# A nanobody against G2E3, one side chain at a time

Let's begin with the surface our binder covers. It belongs to human G2/M phase-specific E3 ubiquitin-protein ligase, or G2E3, and it is made of helices and neighbouring loops, with hydrophobic side chains scattered among polar and charged ones.

Here is the target: IWNSALDAFRNRNFNPSYAIEVAYVIENDNFGSEHPGSKQEFLSLLMQHLENSSLFEGSLSKNLSLNSQALKENLYYEAGKMLAISLVHGGPSPGFFSKTLFNCLVYGPENTQPILDDVSDFDVAQIIIRINTATTVADLKSIINECYNYLELIGCLRLITTLSDKYMLVKDILGYHVIQRVHTPFESFKQGLKTLGVLEKIQAYPEAFCSILCHKPESLSAKILSELFTVHTLPDVKALGFWNSYLQAVEDGKSTTTMEDILIFATGCSSIPPAGFKPTPSIECLHVDFPVGNKCNNCLAIPITNTYKEFQENMDFTIRNTLRLEKE

And here is the starting binder, a nanobody of 124 residues: EVQLVESGGGLVKPGGSLRLSCAASGFTFSDYAAAWFRQAPGKEREFVSAIVRKGYTIYADSVKGRFTISRDNAKNSLYLQMNSLRAEDTAVYYCAASPELPFDMLTPSEYDYWGQGTLVTVSS

The two are predicted to dock like this:
């Protein structure tokens, strides 16, 4: 069954029954002794499937969706269970939860305020924006009249007497779409997360689990990248100086290349993994005209040039053209 | 270190156009909510436009249909295309950012990072 489940995931033929059965074997600790590399691959594929499943909605960070067939098949509960088992058995950080979903799990829905970014329906987002940017009571009343049937349908129709009433209206609309609409999916997912006591651990250690579960915008800096790469060979002081100046210029917006572009060129990753890179990233100063990225070894070879201008031009040219071709 | 630097301001005749730029360093603009504010002489800083992380755009009523906010991920930059400029658009324009769009998006003190501003003068 293990090999059949792996083949299904690799070929995009996800089967919840296989995942549940393999997760049960993992829970009983037989898996690691016979198939250690396969366990990590399975957990990685499982988290990928969950993130991209119809159980979640959003682009950068995910909230639960309302899927009636998935509710009927108890898939929200099974998703919570699979995530709990993955966490206990050393699976990869999921890293896709919205902060809103996380706060609902830790502090309860009643203590969580959704934000505009949580709304996946463009038309709903536009209604919220119109209400929130209203500057007179008359304008607010006009917007409400235009959206009357919608507001009545979702139970958010309110008497408006002052302009500040818009804030309560916006909170109610957000609360409906992000929290109330998905209440049953959320409770089912939460029950699944109780598996092996995982939900209680999440609630006990919220900062640690936020870094594991939530999508976090990564802010790469010149200092971070400079410290990430170790000098692998005898240094060329001039070339390393140009390298550090280049990182600063990228940080200052004086180049079309981004910090993420540099990291992808050297390692294949757009962000630094929580456990770090293996092998450890390194930098070499070579007598080459253009930089070379060895993604297998996380090694960046930088050119030895006569001027900084030449260094920057060669770095920008190579990185931009390499990444453009890799997207094709 | 997070920095925001505006450019593209200048003198323009009524009915003309300008494009303001805001270059970010120390973070990826597309991972933040970003906004434009402006401050006319003798007036308080007022909201002009914002864009949230997932791309929804917001405009003050006074600029709807004339101004367009956008981001360029490759250049890590925020833009404000200003068309059909009027004398009342004369102001110092500021770029602002925060990890999330503030719930009270119209209030300047709710934003974490600010540029130093660029002057736009609309005059015949």

Numbering runs sequentially along each chain, without an antibody scheme. None of these binders has been made or tested, so every structure and outcome is a prediction.

All three binding loops take part. CDR1 rests against target Pro217, CDR2 lies along the target from Leu116 to Ile129, and CDR3 reaches target Ile115, Asn132 and the helix carrying Tyr167. We compare each design with the best so far, which we call the reference.

## 1. Arg53→Phe

We start in CDR2, where binder Arg53 makes a salt bridge and a backbone hydrogen bond with target Asp117. The variant Arg53→Phe is predicted to be affinity-lowering.

The binder can no longer be placed reliably, so we have no new contacts to read. Presumably a hydrocarbon ring is a poor partner for a carboxylate. The starting design remains the reference.

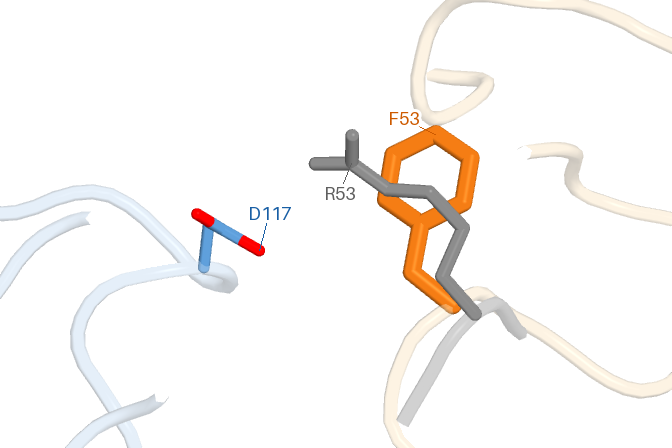
Arg53→Phe with target Asp117, the old binder laid onto the new pose, showing the old side chain in gray, the new in orange and the target in blue. These views use one predicted model apiece and draw its polar contacts as dashes; a bond that most other predictions lack is treated as absent in the text.

## 2. Asp31→Phe

Over in CDR1, binder Asp31 rests against target Pro217. Asp31→Phe leaves the nanobody a weaker binder in the prediction, and we keep aspartate.

The modelled pose is uncertain. Aromatic rings often stack well on proline, but this site may lack the room, or may prefer an acidic group.

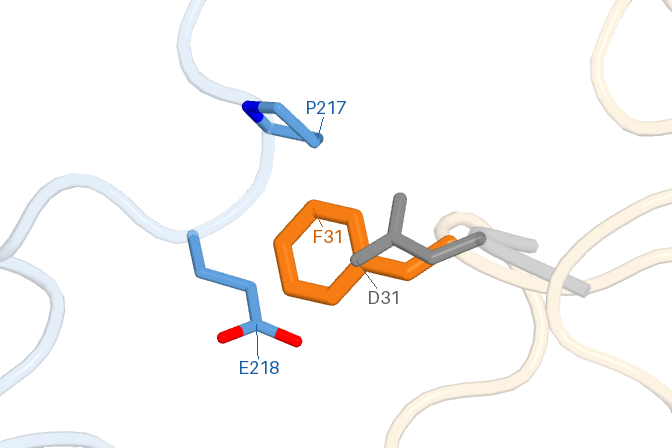
Asp31→Phe with target Pro217 and Glu218.

## 3. Glu100→Asp

Now to CDR3, where binder Glu100 touches target Ile115. Glu100→Asp, which keeps the charge and removes one methylene, is expected to raise affinity for the target.

Asp100 still touches Ile115, so its own contacts don't explain the gain. Further along the loop, however, binder Asp104 now leans on target Tyr167 and hydrogen-bonds to it. Perhaps the shorter side chain lets CDR3 settle more favorably. This design becomes the reference.

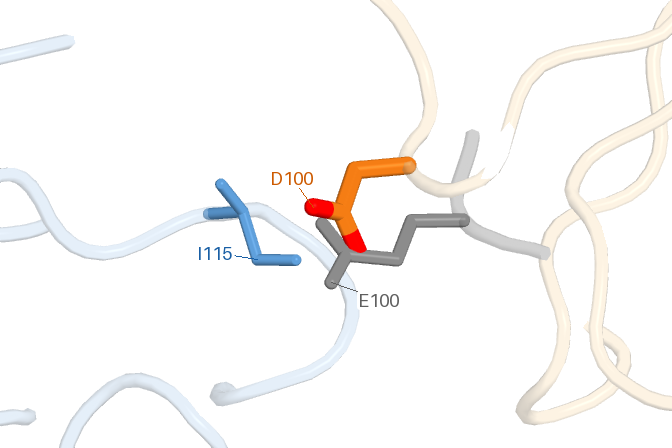
Glu100→Asp with target Ile115.

## 4. Phe103→Tyr

In this reference, binder Phe103 nestles among target Tyr167, Val170, Lys171 and Leu174, while making a backbone hydrogen bond to target Asn132. Our replacement adds a hydroxyl. The prediction for Phe103→Tyr: strongly affinity-reducing.

No trustworthy pose emerges. A hydroxyl is costly to bury without a partner, and that may be the trouble in these largely nonpolar surroundings. Phenylalanine stays.

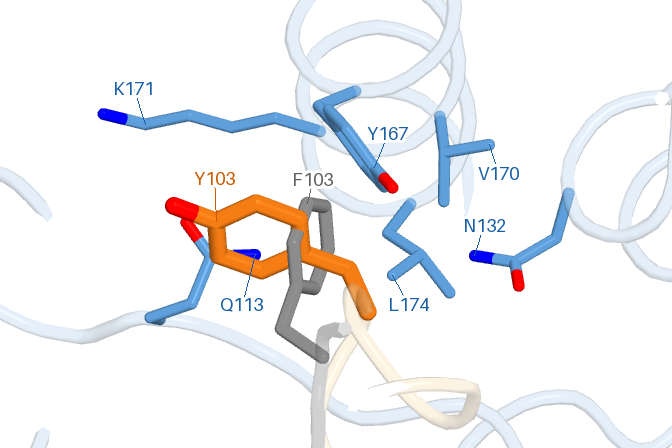
Phe103→Tyr with target Asn132, Tyr167, Val170, Lys171 and Leu174.

## 5. Phe103→Trp

Take the same binder phenylalanine, seated against the target's Tyr167 helix, and give it a double ring. With Phe103→Trp, the binder is predicted to hold the target far less firmly.

Its placement is again doubtful. The likely reading is that aromatic character is not enough, and that the indole is too bulky here. The reference is unchanged.

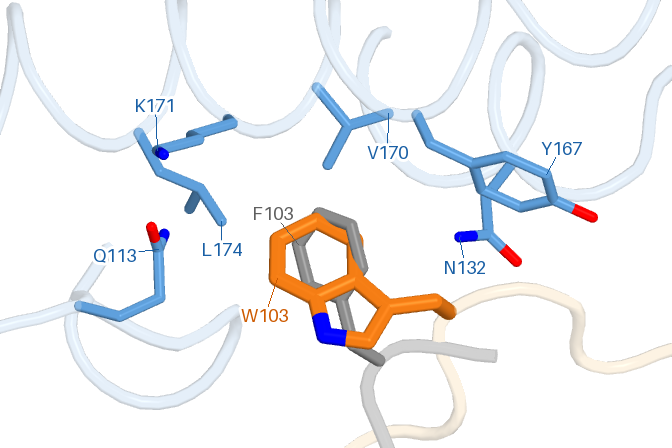
Phe103→Trp with target Gln113, Asn132, Tyr167, Val170, Lys171 and Leu174.

## 6. Phe103→Ser

Now exchange that ring, which touches target Val170 and its neighbours, for something small and polar. Think of Phe103→Ser as a large downgrade to predicted binding.

We get no dependable structure, but serine presumably leaves the hydrophobic patch uncovered. Together, the replacements here suggest a site sensitive to both size and polarity. We keep Phe103.

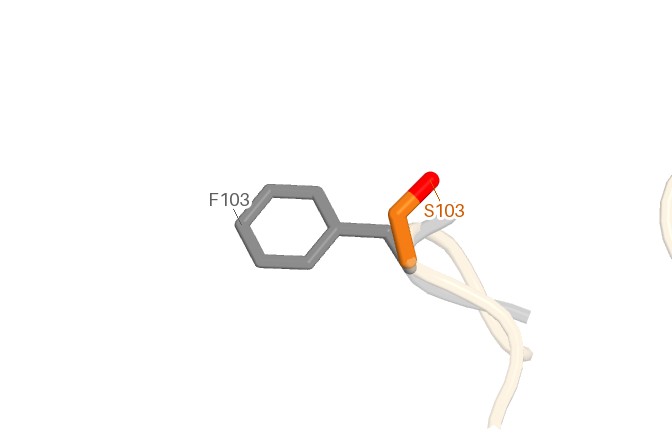
Phe103→Ser, the old binder laid onto the new pose, with no target residue near enough to draw.

## 7. Arg53→Lys

Back in CDR2, binder Arg53 lies against target Asp117, with its salt bridge and backbone hydrogen bond. Lysine carries the same charge. The variant Arg53→Lys is computed to be sharply affinity-lowering.

The complex is too uncertain to interpret, but positive charge alone seems insufficient. Arginine's reach and flat guanidinium group, which both lysine and phenylalanine lack, may be what matters. Arginine stays.

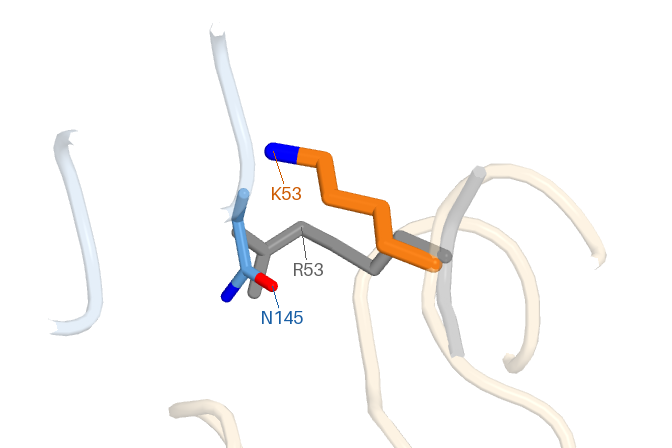
Arg53→Lys with target Asn145, the old binder superimposed on the new pose.

## 8. Asp31→Ser

Here binder Asp31, the neighbour of target Pro217, becomes smaller and uncharged. Asp31→Ser leaves us with a much weaker predicted binder, so the reference stands.

No reliable arrangement is found. Since a small and a large replacement both lose ground, crowding cannot be the whole story. The carboxylate itself probably contributes, although a contact with proline doesn't tell us how.

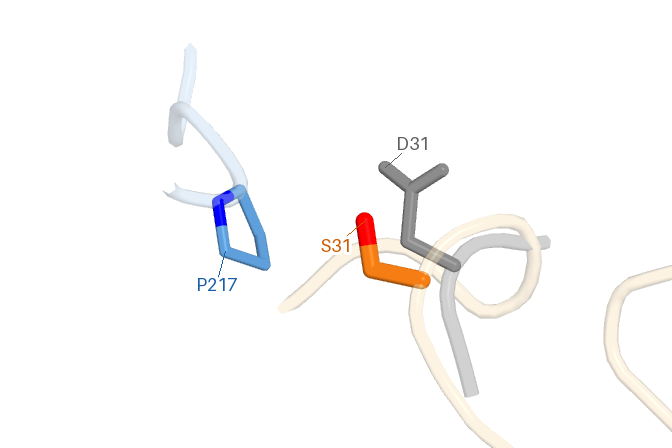
Asp31→Ser with target Pro217, the old binder laid onto the new pose.

## 9. Val52→Thr and Lys54→Ser

This design changes two CDR2 residues. Binder Val52 and Lys54 both touch target Asp117. The lysine also makes a backbone hydrogen bond with it, and bonds to the backbone of target Val119. Together, Val52→Thr and Lys54→Ser are expected to raise affinity greatly.

Both new side chains hydrogen-bond to Asp117 while staying in close contact with it. Position 54 keeps its backbone bond but loses the link to Val119, and binder Leu106 now meets target Thr133. Small hydroxyl donors plausibly suit the carboxylate, though this design alone cannot divide the credit. We carry both forward in the new reference.

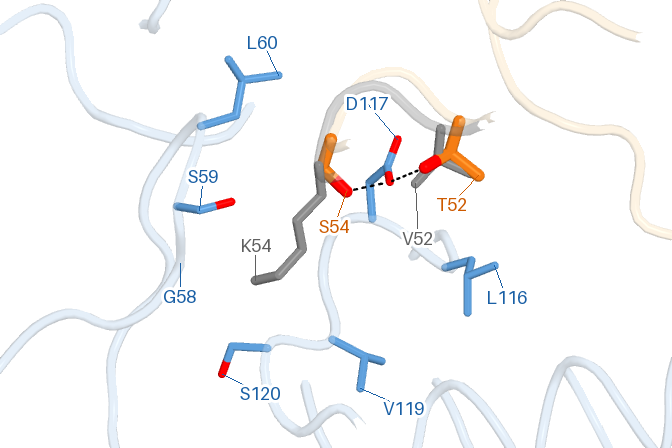
Val52→Thr and Lys54→Ser with target Ser59, Leu60, Leu116, Asp117, Val119 and Ser120.

## 10. Ser54→Lys

Binder Ser54 sits against target Asp117, bonding through both side chain and backbone. Now lysine returns, with Thr52 still in place. The prediction for Ser54→Lys: roughly affinity-neutral.

Lysine gives up the hydroxyl's bond and reaches the backbone of target Asp117 and Val119. Elsewhere, binder Thr28 meets target Glu218, while binder Asp100 and Leu106 let go of target Ile115 and Thr133. Since either residue serves at position 54, we can infer that Val52→Thr supplies most of the previous gain, probably by offering a hydrogen bond from a valine-like shape. The reference keeps Ser54.

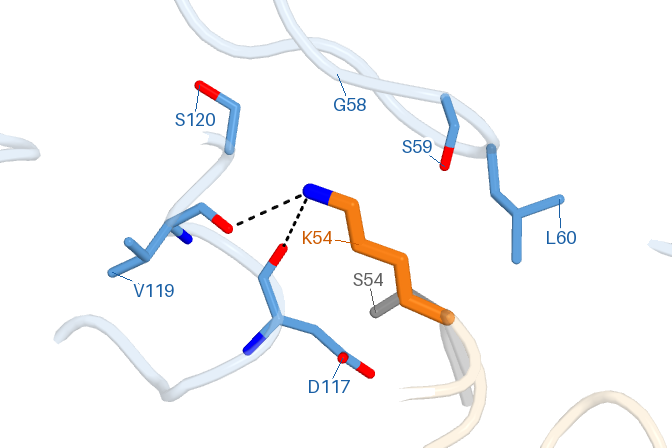
Ser54→Lys with target Ser59, Leu60, Asp117, Val119 and Ser120.

## 11. Met105→Ser

In CDR3, binder Met105 lies against target Asn132. With Met105→Ser, the binder is modelled as holding the target about as firmly.

Serine hydrogen-bonds to Asn132, which may offset the lost packing. Other contacts shift too. Binder Ala74 reaches target Cys269 and Ser270, and binder Arg53 approaches the like charge of target Lys99. Binder Asp31 and Thr52 no longer press against target Pro217 and Asp117. With no clear net change, we keep methionine.

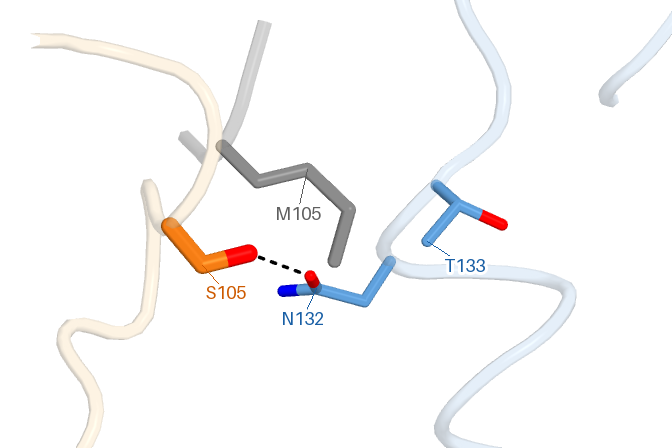
Met105→Ser with target Asn132 and Thr133.

## 12. Met105→Trp

Now the same binder methionine, whose only target partner is Asn132, gives way to a large aromatic. Think of Met105→Trp as an upgrade to predicted binding.

Tryptophan keeps that contact, spreads onto target Leu116 and Ile129, and hydrogen-bonds to target Thr133. The indole likely helps by covering hydrophobic surface that neither methionine nor serine engages, while its ring NH finds a polar partner. This becomes the reference.

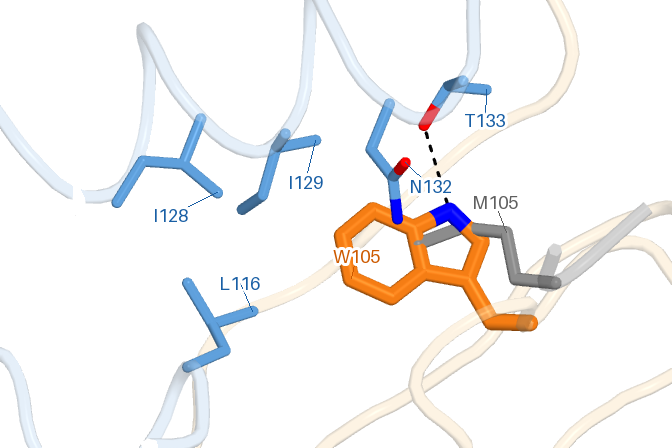
Met105→Trp with target Leu116, Ile128, Ile129, Asn132 and Thr133.

## 13. Thr52→Tyr and Ile58→Leu

Binder Thr52 touches and hydrogen-bonds to target Asp117, and binder Ile58 rests on target Ile129. The variant with Thr52→Tyr and Ile58→Leu is predicted to be strongly affinity-lowering.

Its pose is unreliable. Tyrosine may be too large for threonine's place, but leucine's different branching could also contribute, and we cannot separate the two. Neither is kept.

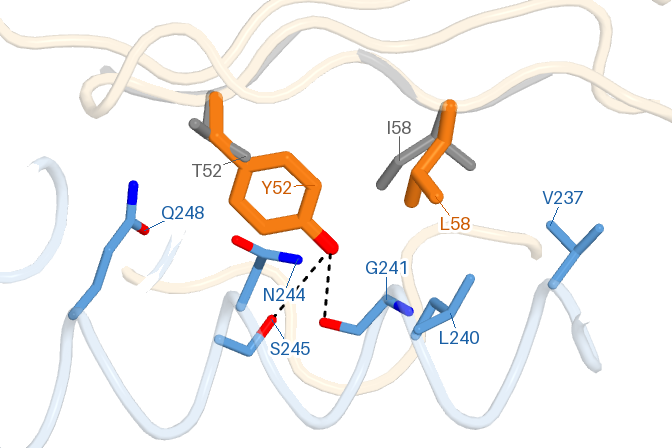
Thr52→Tyr and Ile58→Leu with target Val237, Leu240, Asn244 and Gln248, the old binder laid onto the new pose.

## 14. Thr52→Arg

Here binder Thr52, hydrogen-bonded to the negatively charged target Asp117, becomes long and positive. Thr52→Arg leaves the nanobody a far weaker binder in the prediction.

You might picture a new salt bridge, but there is no credible pose to support one. Valine and threonine are both compact, so fit probably matters more here than opposite charge. The reference stands.

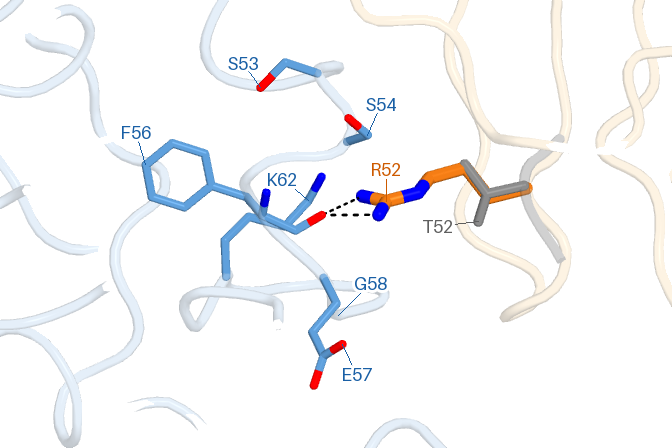
Thr52→Arg with target Ser53, Ser54, Phe56, Glu57 and Lys62, the old binder superimposed on the new pose.

## What this surface asks of a binder

The best of the series is design 12, carrying Val52→Thr, Lys54→Ser, Glu100→Asp and Met105→Trp. Its predicted binding is far better than the start's, and its interface is modelled with confidence.

Here is its sequence: EVQLVESGGGLVKPGGSLRLSCAASGFTFSDYAAAWFRQAPGKEREFVSAITRSGYTIYADSVKGRFTISRDNAKNSLYLQMNSLRAEDTAVYYCAASPDLPFDWLTPSEYDYWGQGTLVTVSS

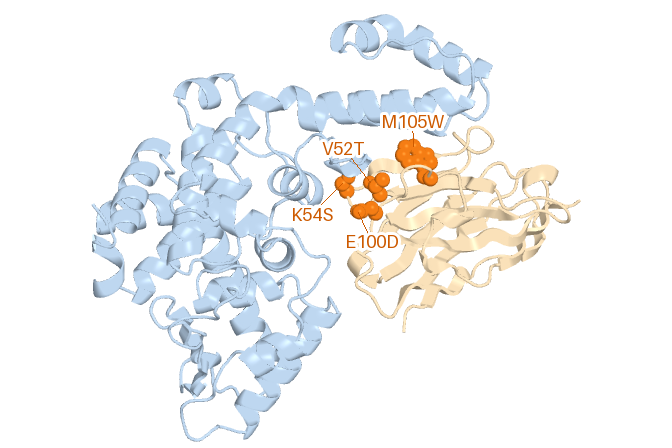
The whole final complex, with the target pale blue, the binder pale orange and the side chains that differ from the start as orange spheres.

Around target Asp117, the predictions favor a compact hydrogen-bond donor, threonine, at binder position 52, while position 54 accepts serine or lysine. They also favor arginine at 53, although the final model shows only its backbone bond, leaving the side chain's role uncertain. Nearby, binder Tyr56 covers target Leu116, Phe122 and Ala125, and binder Ile58 covers target Ile129, but neither is varied alone.

In CDR3, they favor phenylalanine at 103 against the target's Tyr167 helix, tryptophan at 105 across target Leu116, Ile129 and Asn132, and the shorter acid at 100. In CDR1 they favor Asp31, which in the final model touches target Pro217 and bonds to the backbone of target Glu218.

They argue against a long side chain at binder position 52, against giving up Asp31 or Arg53, and against making Phe103 larger, smaller or more polar. On this surface, even a replacement that looks conservative can carry a large predicted cost.